The starting design was a nanobody that lay against a DUF6980 domain-containing protein from Eubacteriales, touching it with all three CDR loops and part of its framework.

Target: MMTFCCEDMKNNINTNCCEHNEKFQCSDSLIYYDLIFDEYGLIVHDGGNSYILIKFCPWCGAELPESKRDKWFEELEQLGYDSPYDKEIPQKYKSDKWYR

Starting nanobody: DVQLVESGGGLVQPGGSLRLSCAYSGSIRYIRSEDWYRQAPGKERELVAGIEYDIVYGADSTNYADSVKGRFTISRDSAKNTVYLQMNSLKPEDTAVYYCNAAIYRRSSVRSYWGQGTQVTVSS

Predicted starting complex, target first:
């Protein structure tokens, strides 16, 4: 069960205001959450897929988790996956199970 | 840093084909996605095709605008740090400047980088 810090965060992450299901193309979408890296980003609507990591919820002020992105790449490199795009990585790294 | 260079544009007749190339400088393992956009005169820039480097499954995930499905194919050659857009059955409405975009993992962000664009003109 996914638990967010507040209803405003939950509602924005679950916003589906675009017919195309492309979150970065929907001007009402403000926050991107990546479950694998456990990171929250403020979407920069620059026509592409940019976002800036945030440390606190802009609505309730709760402290958000620090991104696990660097650790994810580091662990896979230590396991011999020099590029995670080249071959099948272990199953746990395909979900939040690698850090829970 | 990452730099993108498009090539392969030109003048072509309706029904013809072109292959666009987008060459990168930089490490490909830190690229989140590669997209092709286009912008026709007087219109907003629109997404044409994209590859997301799916770090979960170790395989590319592709998407296409409805207007190009079945005609355009996006592909990647990792060894050459190059992404291609194969454009078949070209129509006058495909006339536009085509831009390559890459979204790159950075310390505290994911950032998009753009090439200079390449002109595609479909005219009899």
């Amino acid at each position: 069960m996914m638990t967010f810090c507040c209803e405003d965060m939950k509602n924005n992450i679950n916003t589906n205001c675009c017919e195309h299901n492309e979150k970065f193309q929907c001007s009402d979408s403000l926050i991107y959450y990546d479950l694998i890296f456990d990171e929250y980003g403020l979407i920069v609507h620059d026509g592409g897929n940019s976002y800036i990591l945030i440390k606190f919820c802009p609505w309730c002020g709760a402290e958000l988790p620090e991104s696990k992105r660097d650790k994810w790449f580091e662990e896979l490199e230590q396991l011999g996956y020099d590029s995670p795009y080249d071959k099948e990585i272990p199953q746990k790294y395909k979900s939040d199970k690698w850090y829970r | 840093d990452v730099q993108l260079v498009e090539s392969g544009g030109g003048l072509v007749q309706p029904g013809g084909s072109l292959r666009l190339s987008c060459a990168y400088s930089g490490s490909i393992r830190y690229i989140r996605s590669e997209d092709w956009y286009r912008q026709a005169p007087g219109k907003e820039r629109e997404l044409v095709a994209g590859i997301e480097y799916d770090i979960v499954y170790g395989a590319d995930s592709t998407n296409y605008a409805d207007s190009v499905k079945g005609r355009f194919t996006i592909s990647r050659d990792s060894a050459k740090n190059t992404v291609y857009l194969q454009m078949n059955s070209l129509k006058p409405e495909d006339t536009a400047v085509y831009y390559c975009n890459a979204a790159i993992y950075r310390r505290s962000s994911v950032r998009s980088y753009w090439g200079q664009g390449t002109q595609v003109t479909v005219s009899s």

Residues are numbered sequentially along each chain, with no antibody numbering scheme. All structures and binding effects described here were computed, and none was measured.

CDR3 ran along a target strand, pairing its backbone with the target's Tyr51 and Leu53, while its Tyr105 rested on the target's Phe37, Arg69 and Phe73. CDR1 and CDR2 met at the target's loop residue Tyr85, and the binder's Ser33, Asp35 and Ser112 formed hydrogen bonds with the target loop around Asn49. Each step was compared with the working design, the best found up to that point.

The first step, Tyr30Phe + Ser33His in CDR1, scored about level with the start and was set aside. The binder's Phe30 settled against the target's Phe73, Pro84 and Tyr85, where tyrosine had made little contact. His33, however, only leaned on the target's Asn49, to which serine had been hydrogen-bonded. Gain and loss may have cancelled.

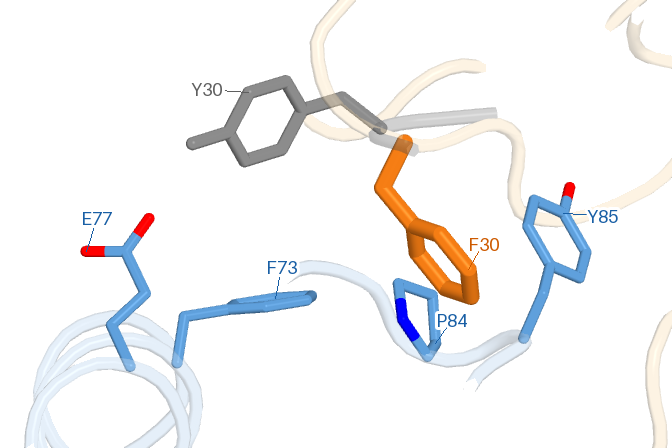
Tyr30Phe beside the target's Phe73, Glu77, Pro84 and Tyr85, with the old side chain gray, the new one orange and target residues blue. Throughout, dashed lines are the polar contacts of just the one model drawn; the text goes by what most predictions agree on, which may be fewer bonds.

Tyr53Leu + Ser112His was predicted to weaken binding. Leucine in CDR2 still covered the target's Tyr85, though without an aromatic ring. Histidine in CDR3 bonded to the target's Asn49 but gave up serine's hydrogen bonds to Ser50, and the binder's Ser33 lost its own bond to Asn49. A bulky ring may have fitted this polar loop poorly.

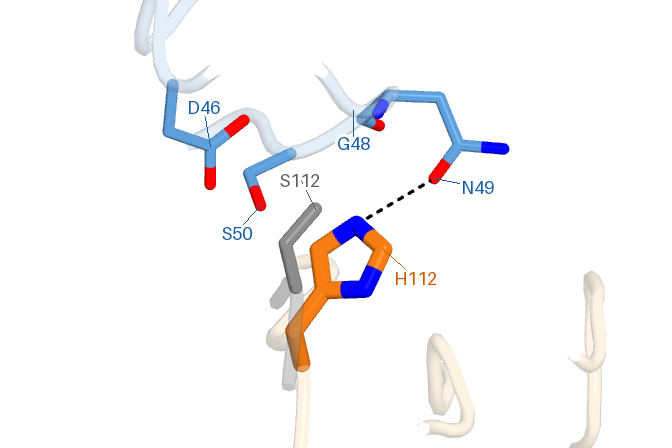
Ser112His with the target's Asp46, Gly48, Asn49 and Ser50.

Val56Ala + Gly58Ser, both in CDR2, ranked better and became the working design. Position 56 only grazed the target's Ile36 and Lys94 before and after. Serine supplied a hydroxyl that glycine lacked, lying against the target's Lys94 and hydrogen-bonding to it. That was the likelier source of the gain, though the replacements were not tried separately.

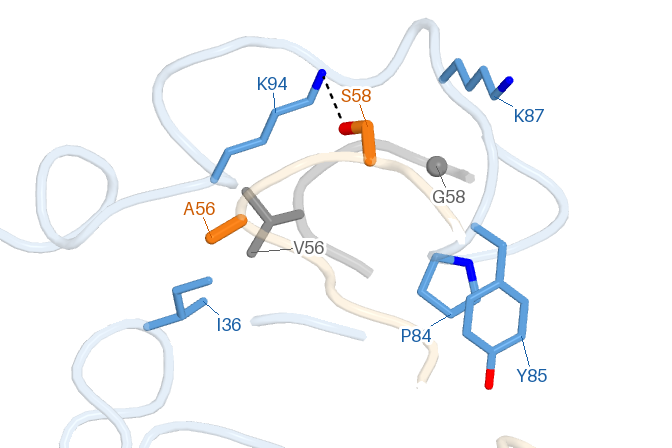
Gly58Ser and Val56Ala near the target's Ile36, Tyr85, Lys87 and Lys94.

Ser109Ile + Val110Phe in CDR3 scored below the new working design. Phenylalanine kept the backbone pairing with the target's Tyr51 and reached Arg69. Isoleucine lost serine's contact with the target's Ile52 and its backbone bond to Arg69, and the binder's Arg106 also let go of Arg69. The added bulk seemed to unsettle the loop.

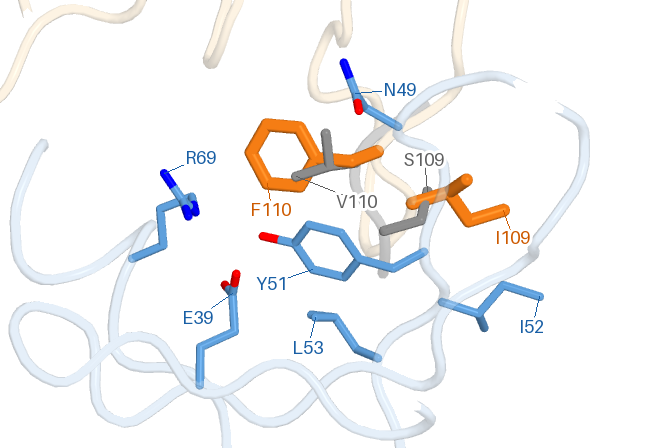
Val110Phe and Ser109Ile beside the target's Tyr51, Ile52, Leu53 and Arg69.

Arg32Ile + Tyr53Arg + Arg106Lys + Val110Ile was predicted to be harmful. The binder's Arg53 gained a salt bridge to the target's Asp86, and Ile110 behaved much like valine. But Ile32 could not make arginine's hydrogen bond to the target's Tyr32, and the backbone bonds from binder positions 106 and 109 to the target's Arg69 disappeared. The new charge pair apparently did not cover these losses.

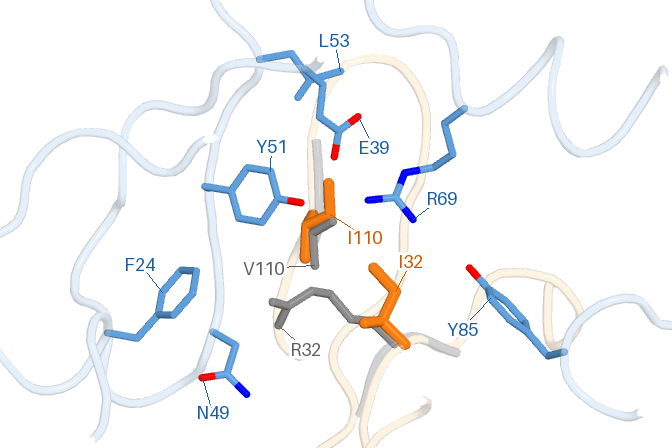
Val110Ile and Arg32Ile among the target's Phe24, Tyr51, Arg69 and Tyr85.

With Ile55Thr + Ser58Lys + Ser109Tyr + Arg111Tyr, the nanobody was less likely to bind, by the model. Smaller and more polar, threonine withdrew from the hydrophobic patch of the target's Ile36, Phe37 and Trp72. Lysine lost serine's bond to the target's Lys94, perhaps through charge repulsion. In CDR3, Tyr109 lacked the backbone bond to the target's Arg69, and Tyr111 left the target's Ile52.

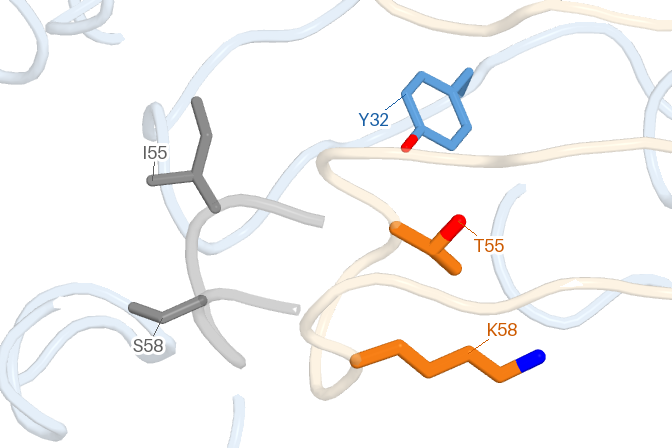
Ile55Thr and Ser58Lys with the target's Tyr32, the old binder laid onto the new pose.

Tyr53Ile + Val110Gly ranked far worse. The complex could no longer be placed with confidence, so there were no new contacts to read. The pair removed the binder side chains resting on the target's Tyr85 and Tyr51, and glycine may also have loosened the paired stretch of CDR3, since valine favors a strand conformation.

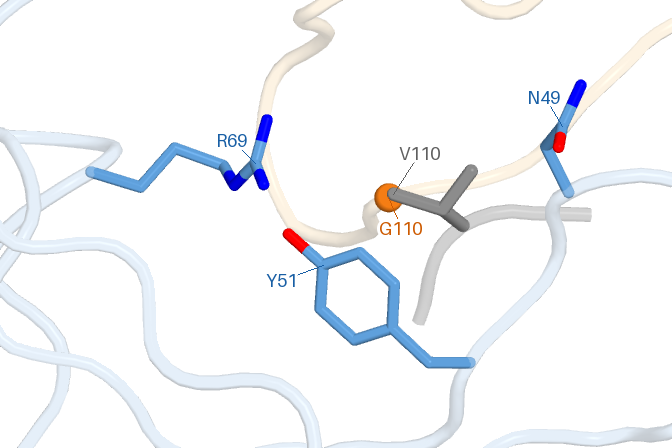
Val110Gly with the target's Asn49, Tyr51 and Arg69.

Tyr105Val + Ser109Asn was predicted to weaken binding greatly, and its binding position was likewise uncertain. The binder's Tyr105 had lain on the target's Phe37 and Arg69, a span that valine was probably too short to cover. Asparagine, replacing a small residue beside the target's Ile52, could have contributed.

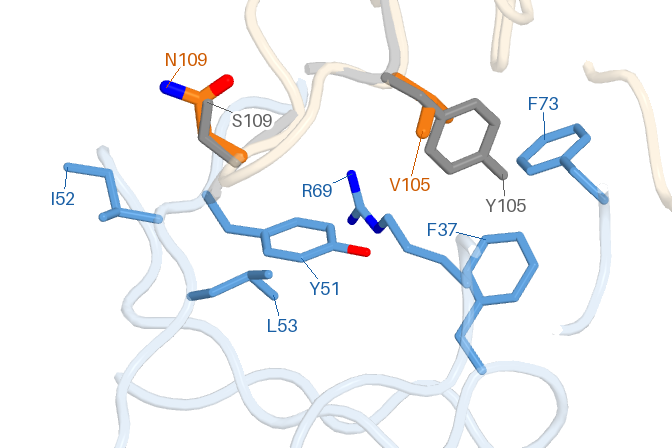
Ser109Asn and Tyr105Val near the target's Phe37, Ile52, Arg69 and Phe73.

Ile28Val + Ser108Gly scored far above the working design and took its place. Position 28 in CDR1 had no lasting target contact either way, and glycine in CDR3 kept serine's backbone pairing with the target's Leu53. Elsewhere, the binder's Tyr53 gained a hydrogen bond to the backbone of the target's Tyr85, and framework Tyr37 closed onto the target's Gly47. Glycine may have eased a strained turn, but the contacts hardly explained so large a gain.

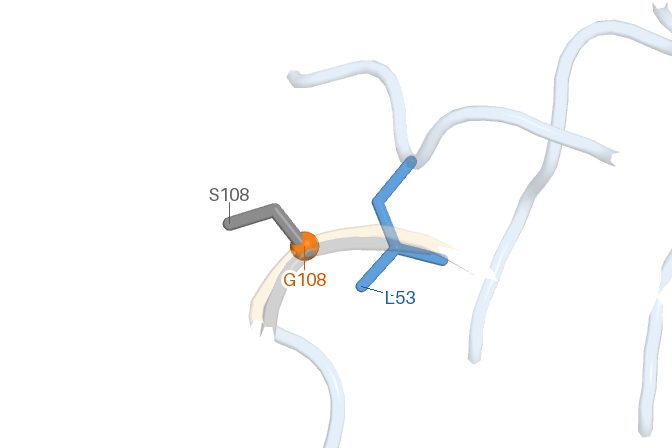
Ser108Gly opposite the target's Leu53.

Ile31Val + Ser58Ile + Arg106Leu + Arg107Tyr was predicted to be very harmful. The binder's Val31 and Leu106 preserved their backbone bonds, and position 107 had scarcely been involved. The clearest local change was at 58, where isoleucine lost serine's contacts with the target's Lys87 and Lys94, polar partners unsuited to a hydrocarbon. The contacts just gained by the binder's Tyr37 and Tyr53 also went.

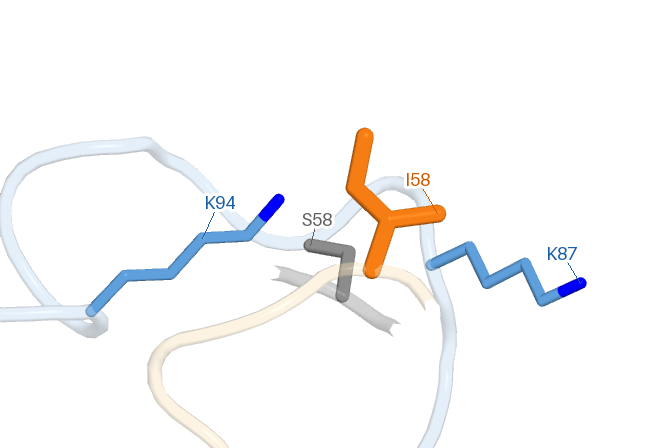
Ser58Ile beside the target's Lys87 and Lys94.

Ile31Tyr + Tyr53Ile ranked far worse. Both positions had held the target's Tyr85 by hydrogen bonds, and both bonds were lost: the binder's Tyr31 drifted almost out of contact, while Ile53 offered only nonpolar packing. The binder's Tyr30 and Arg32 lost contacts too, suggesting that CDR1 had shifted.

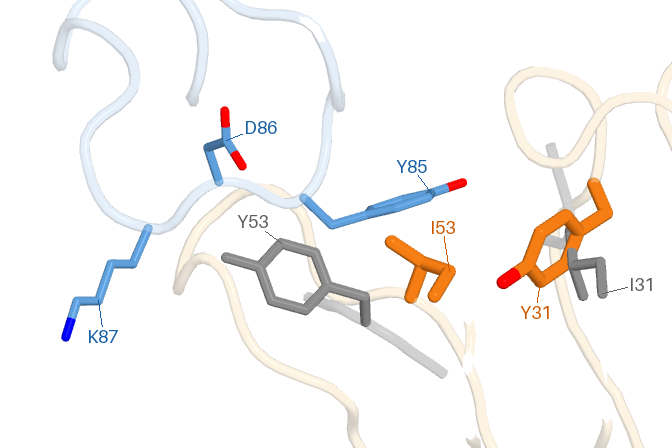
Tyr53Ile and Ile31Tyr near the target's Tyr85, Asp86 and Lys87.

Tyr105Ile + Arg106Leu made binding much less likely, by the model. Isoleucine still touched the target's Phe37, Arg69 and Phe73, and leucine kept the backbone bond to Arg69, so the local contacts did not account for the drop. A flat ring may have suited those aromatic and cationic partners better than a branched chain.

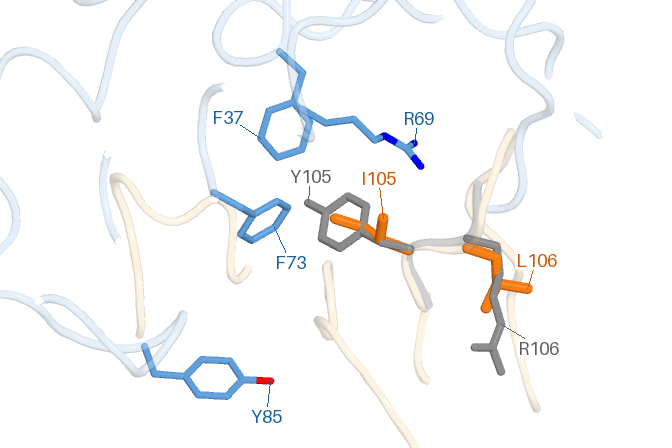
Tyr105Ile and Arg106Leu with the target's Phe37, Arg69, Phe73 and Tyr85.

Asp35Thr + Ile104Val + Ser109Ala + Ser112Asp was predicted to strengthen binding and was carried forward. The binder's Thr35 and Ala109 kept their predecessors' bonds to the target's Asn49 and Arg69, respectively, and Val104 stayed clear of the target. Asp112 nestled against the target's Gly48, Asn49 and Ser50, accepting hydrogen bonds despite the like charge of nearby Asp46. Framework Tyr37 moved its bond from the target's Gly47 to Asn49. A closer fit to this loop was plausible, but no replacement could be credited alone.

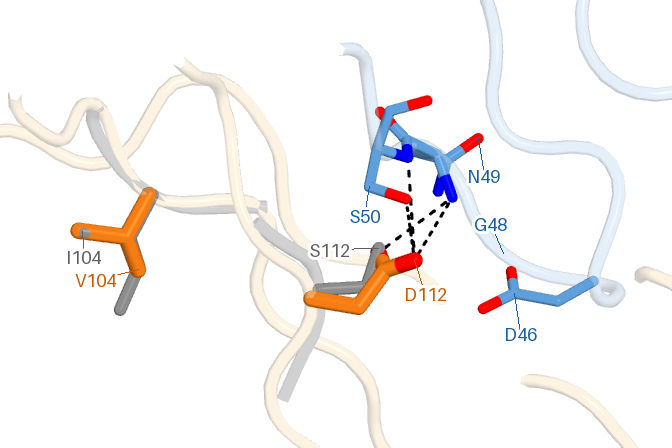
Ser112Asp and Ile104Val with the target's Asp46, Gly48, Asn49 and Ser50.

Arg32Trp + Tyr53Trp + Arg106Gln + Ala109Glu scored far below that design. The binder's Trp32 left the target's Phe24, Tyr32 and Tyr51 for Trp72, Phe73 and Pro84, while Trp53 shifted its hydrogen bond from the target's Tyr85 to Pro84. Neither Gln106 nor Glu109 held the target's Arg69. The large rings found new surfaces, seemingly at the expense of the established fit.

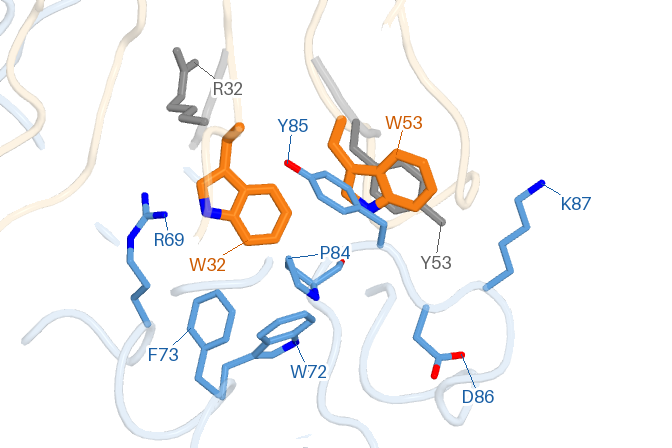
Arg32Trp and Tyr53Trp among the target's Arg69, Trp72, Phe73, Pro84 and Tyr85.

For Tyr30Leu + Val110Trp, the prediction was much weaker binding. Tryptophan kept the strand pairing and added hydrogen bonds to the target's Glu39 and Tyr51. Leucine abandoned the target's Phe73, Glu77 and Pro84, and the binder's Ile31 and Arg32 lost their hydrogen bonds. As with phenylalanine earlier, a large ring at 110 may have displaced neighboring parts of the binder.

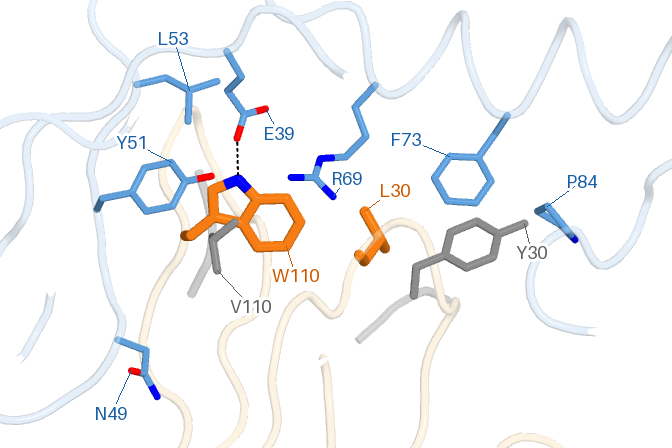
Val110Trp and Tyr30Leu with the target's Glu39, Tyr51, Arg69, Phe73 and Pro84.

Arg29Asn + Arg106Gln was predicted to be harmless, but brought no gain and was not kept. In CDR1, asparagine traded a salt bridge with the target's Glu77 for contact with Pro84 and a bond to the backbone of Asp82. Glutamine retained the backbone bond to the target's Arg69. Neither binder arginine appeared essential.

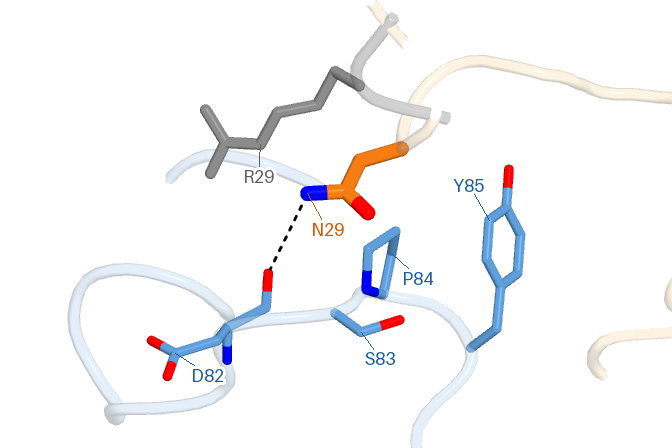
Arg29Asn near the target's Asp82, Ser83, Pro84 and Tyr85, the old binder laid onto the new pose.

Tyr30Thr + Ser33Val ranked about the same as the working design, which stayed in place. Threonine gave up tyrosine's contacts with the target's Phe73, Glu77 and Pro84, and the binder's Ile31 lost its backbone bond, while valine drew closer to the target's Asn49. Unless valine compensated, the ring at 30 was dispensable, which pointed toward Val110Trp as the costlier partner of Tyr30Leu.

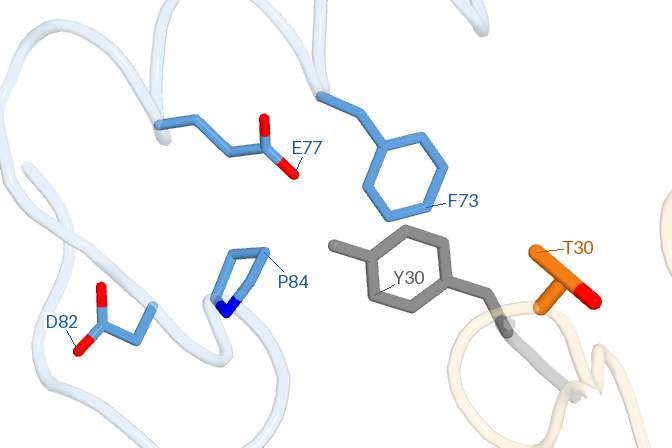
Tyr30Thr beside the target's Phe73, Glu77, Asp82 and Pro84.

The best design overall carried Ile28Val + Asp35Thr + Val56Ala + Gly58Ser + Ile104Val + Ser108Gly + Ser109Ala + Ser112Asp. It ranked far better than the start, and its interface was predicted with confidence.

Final nanobody: DVQLVESGGGLVQPGGSLRLSCAYSGSVRYIRSETWYRQAPGKERELVAGIEYDIAYSADSTNYADSVKGRFTISRDSAKNTVYLQMNSLKPEDTAVYYCNAAVYRRGAVRDYWGQGTQVTVSS

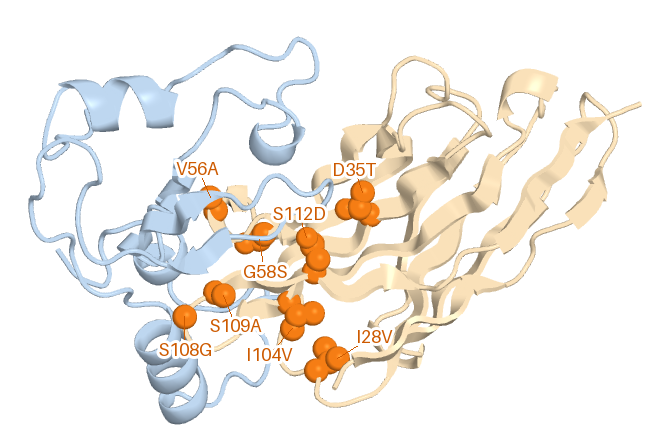
The final complex, with the target pale blue, the binder pale orange and the side chains that differ from the start as orange spheres.

The predictions favored a compact CDR3 paired with the target's Tyr51 and Leu53, with glycine at binder position 108, a small residue at 109 and valine at 110. They favored tyrosine at 105 over the target's Phe37, Arg69 and Phe73, and tyrosine at 53 with isoleucine at 31 to hold the target's Tyr85. The binder's Ile55 covered the hydrophobic patch around the target's Trp72, and its Arg32 reached the target's Tyr32. Short polar side chains suited the polar sites: serine at 58 for the target's Lys94, and threonine at 35 with aspartate at 112 for the Asn49 loop. Binder positions 29, 30 and 33 looked tolerant, as did glutamine at 106.

Since replacements always came in groups, these preferences remained inferences. The changes to avoid, by the model, were bulk at 109, 110 or 112, loss of the side chain at 110, lysine or isoleucine at 58, and replacement of Arg32, Tyr53 or Tyr105.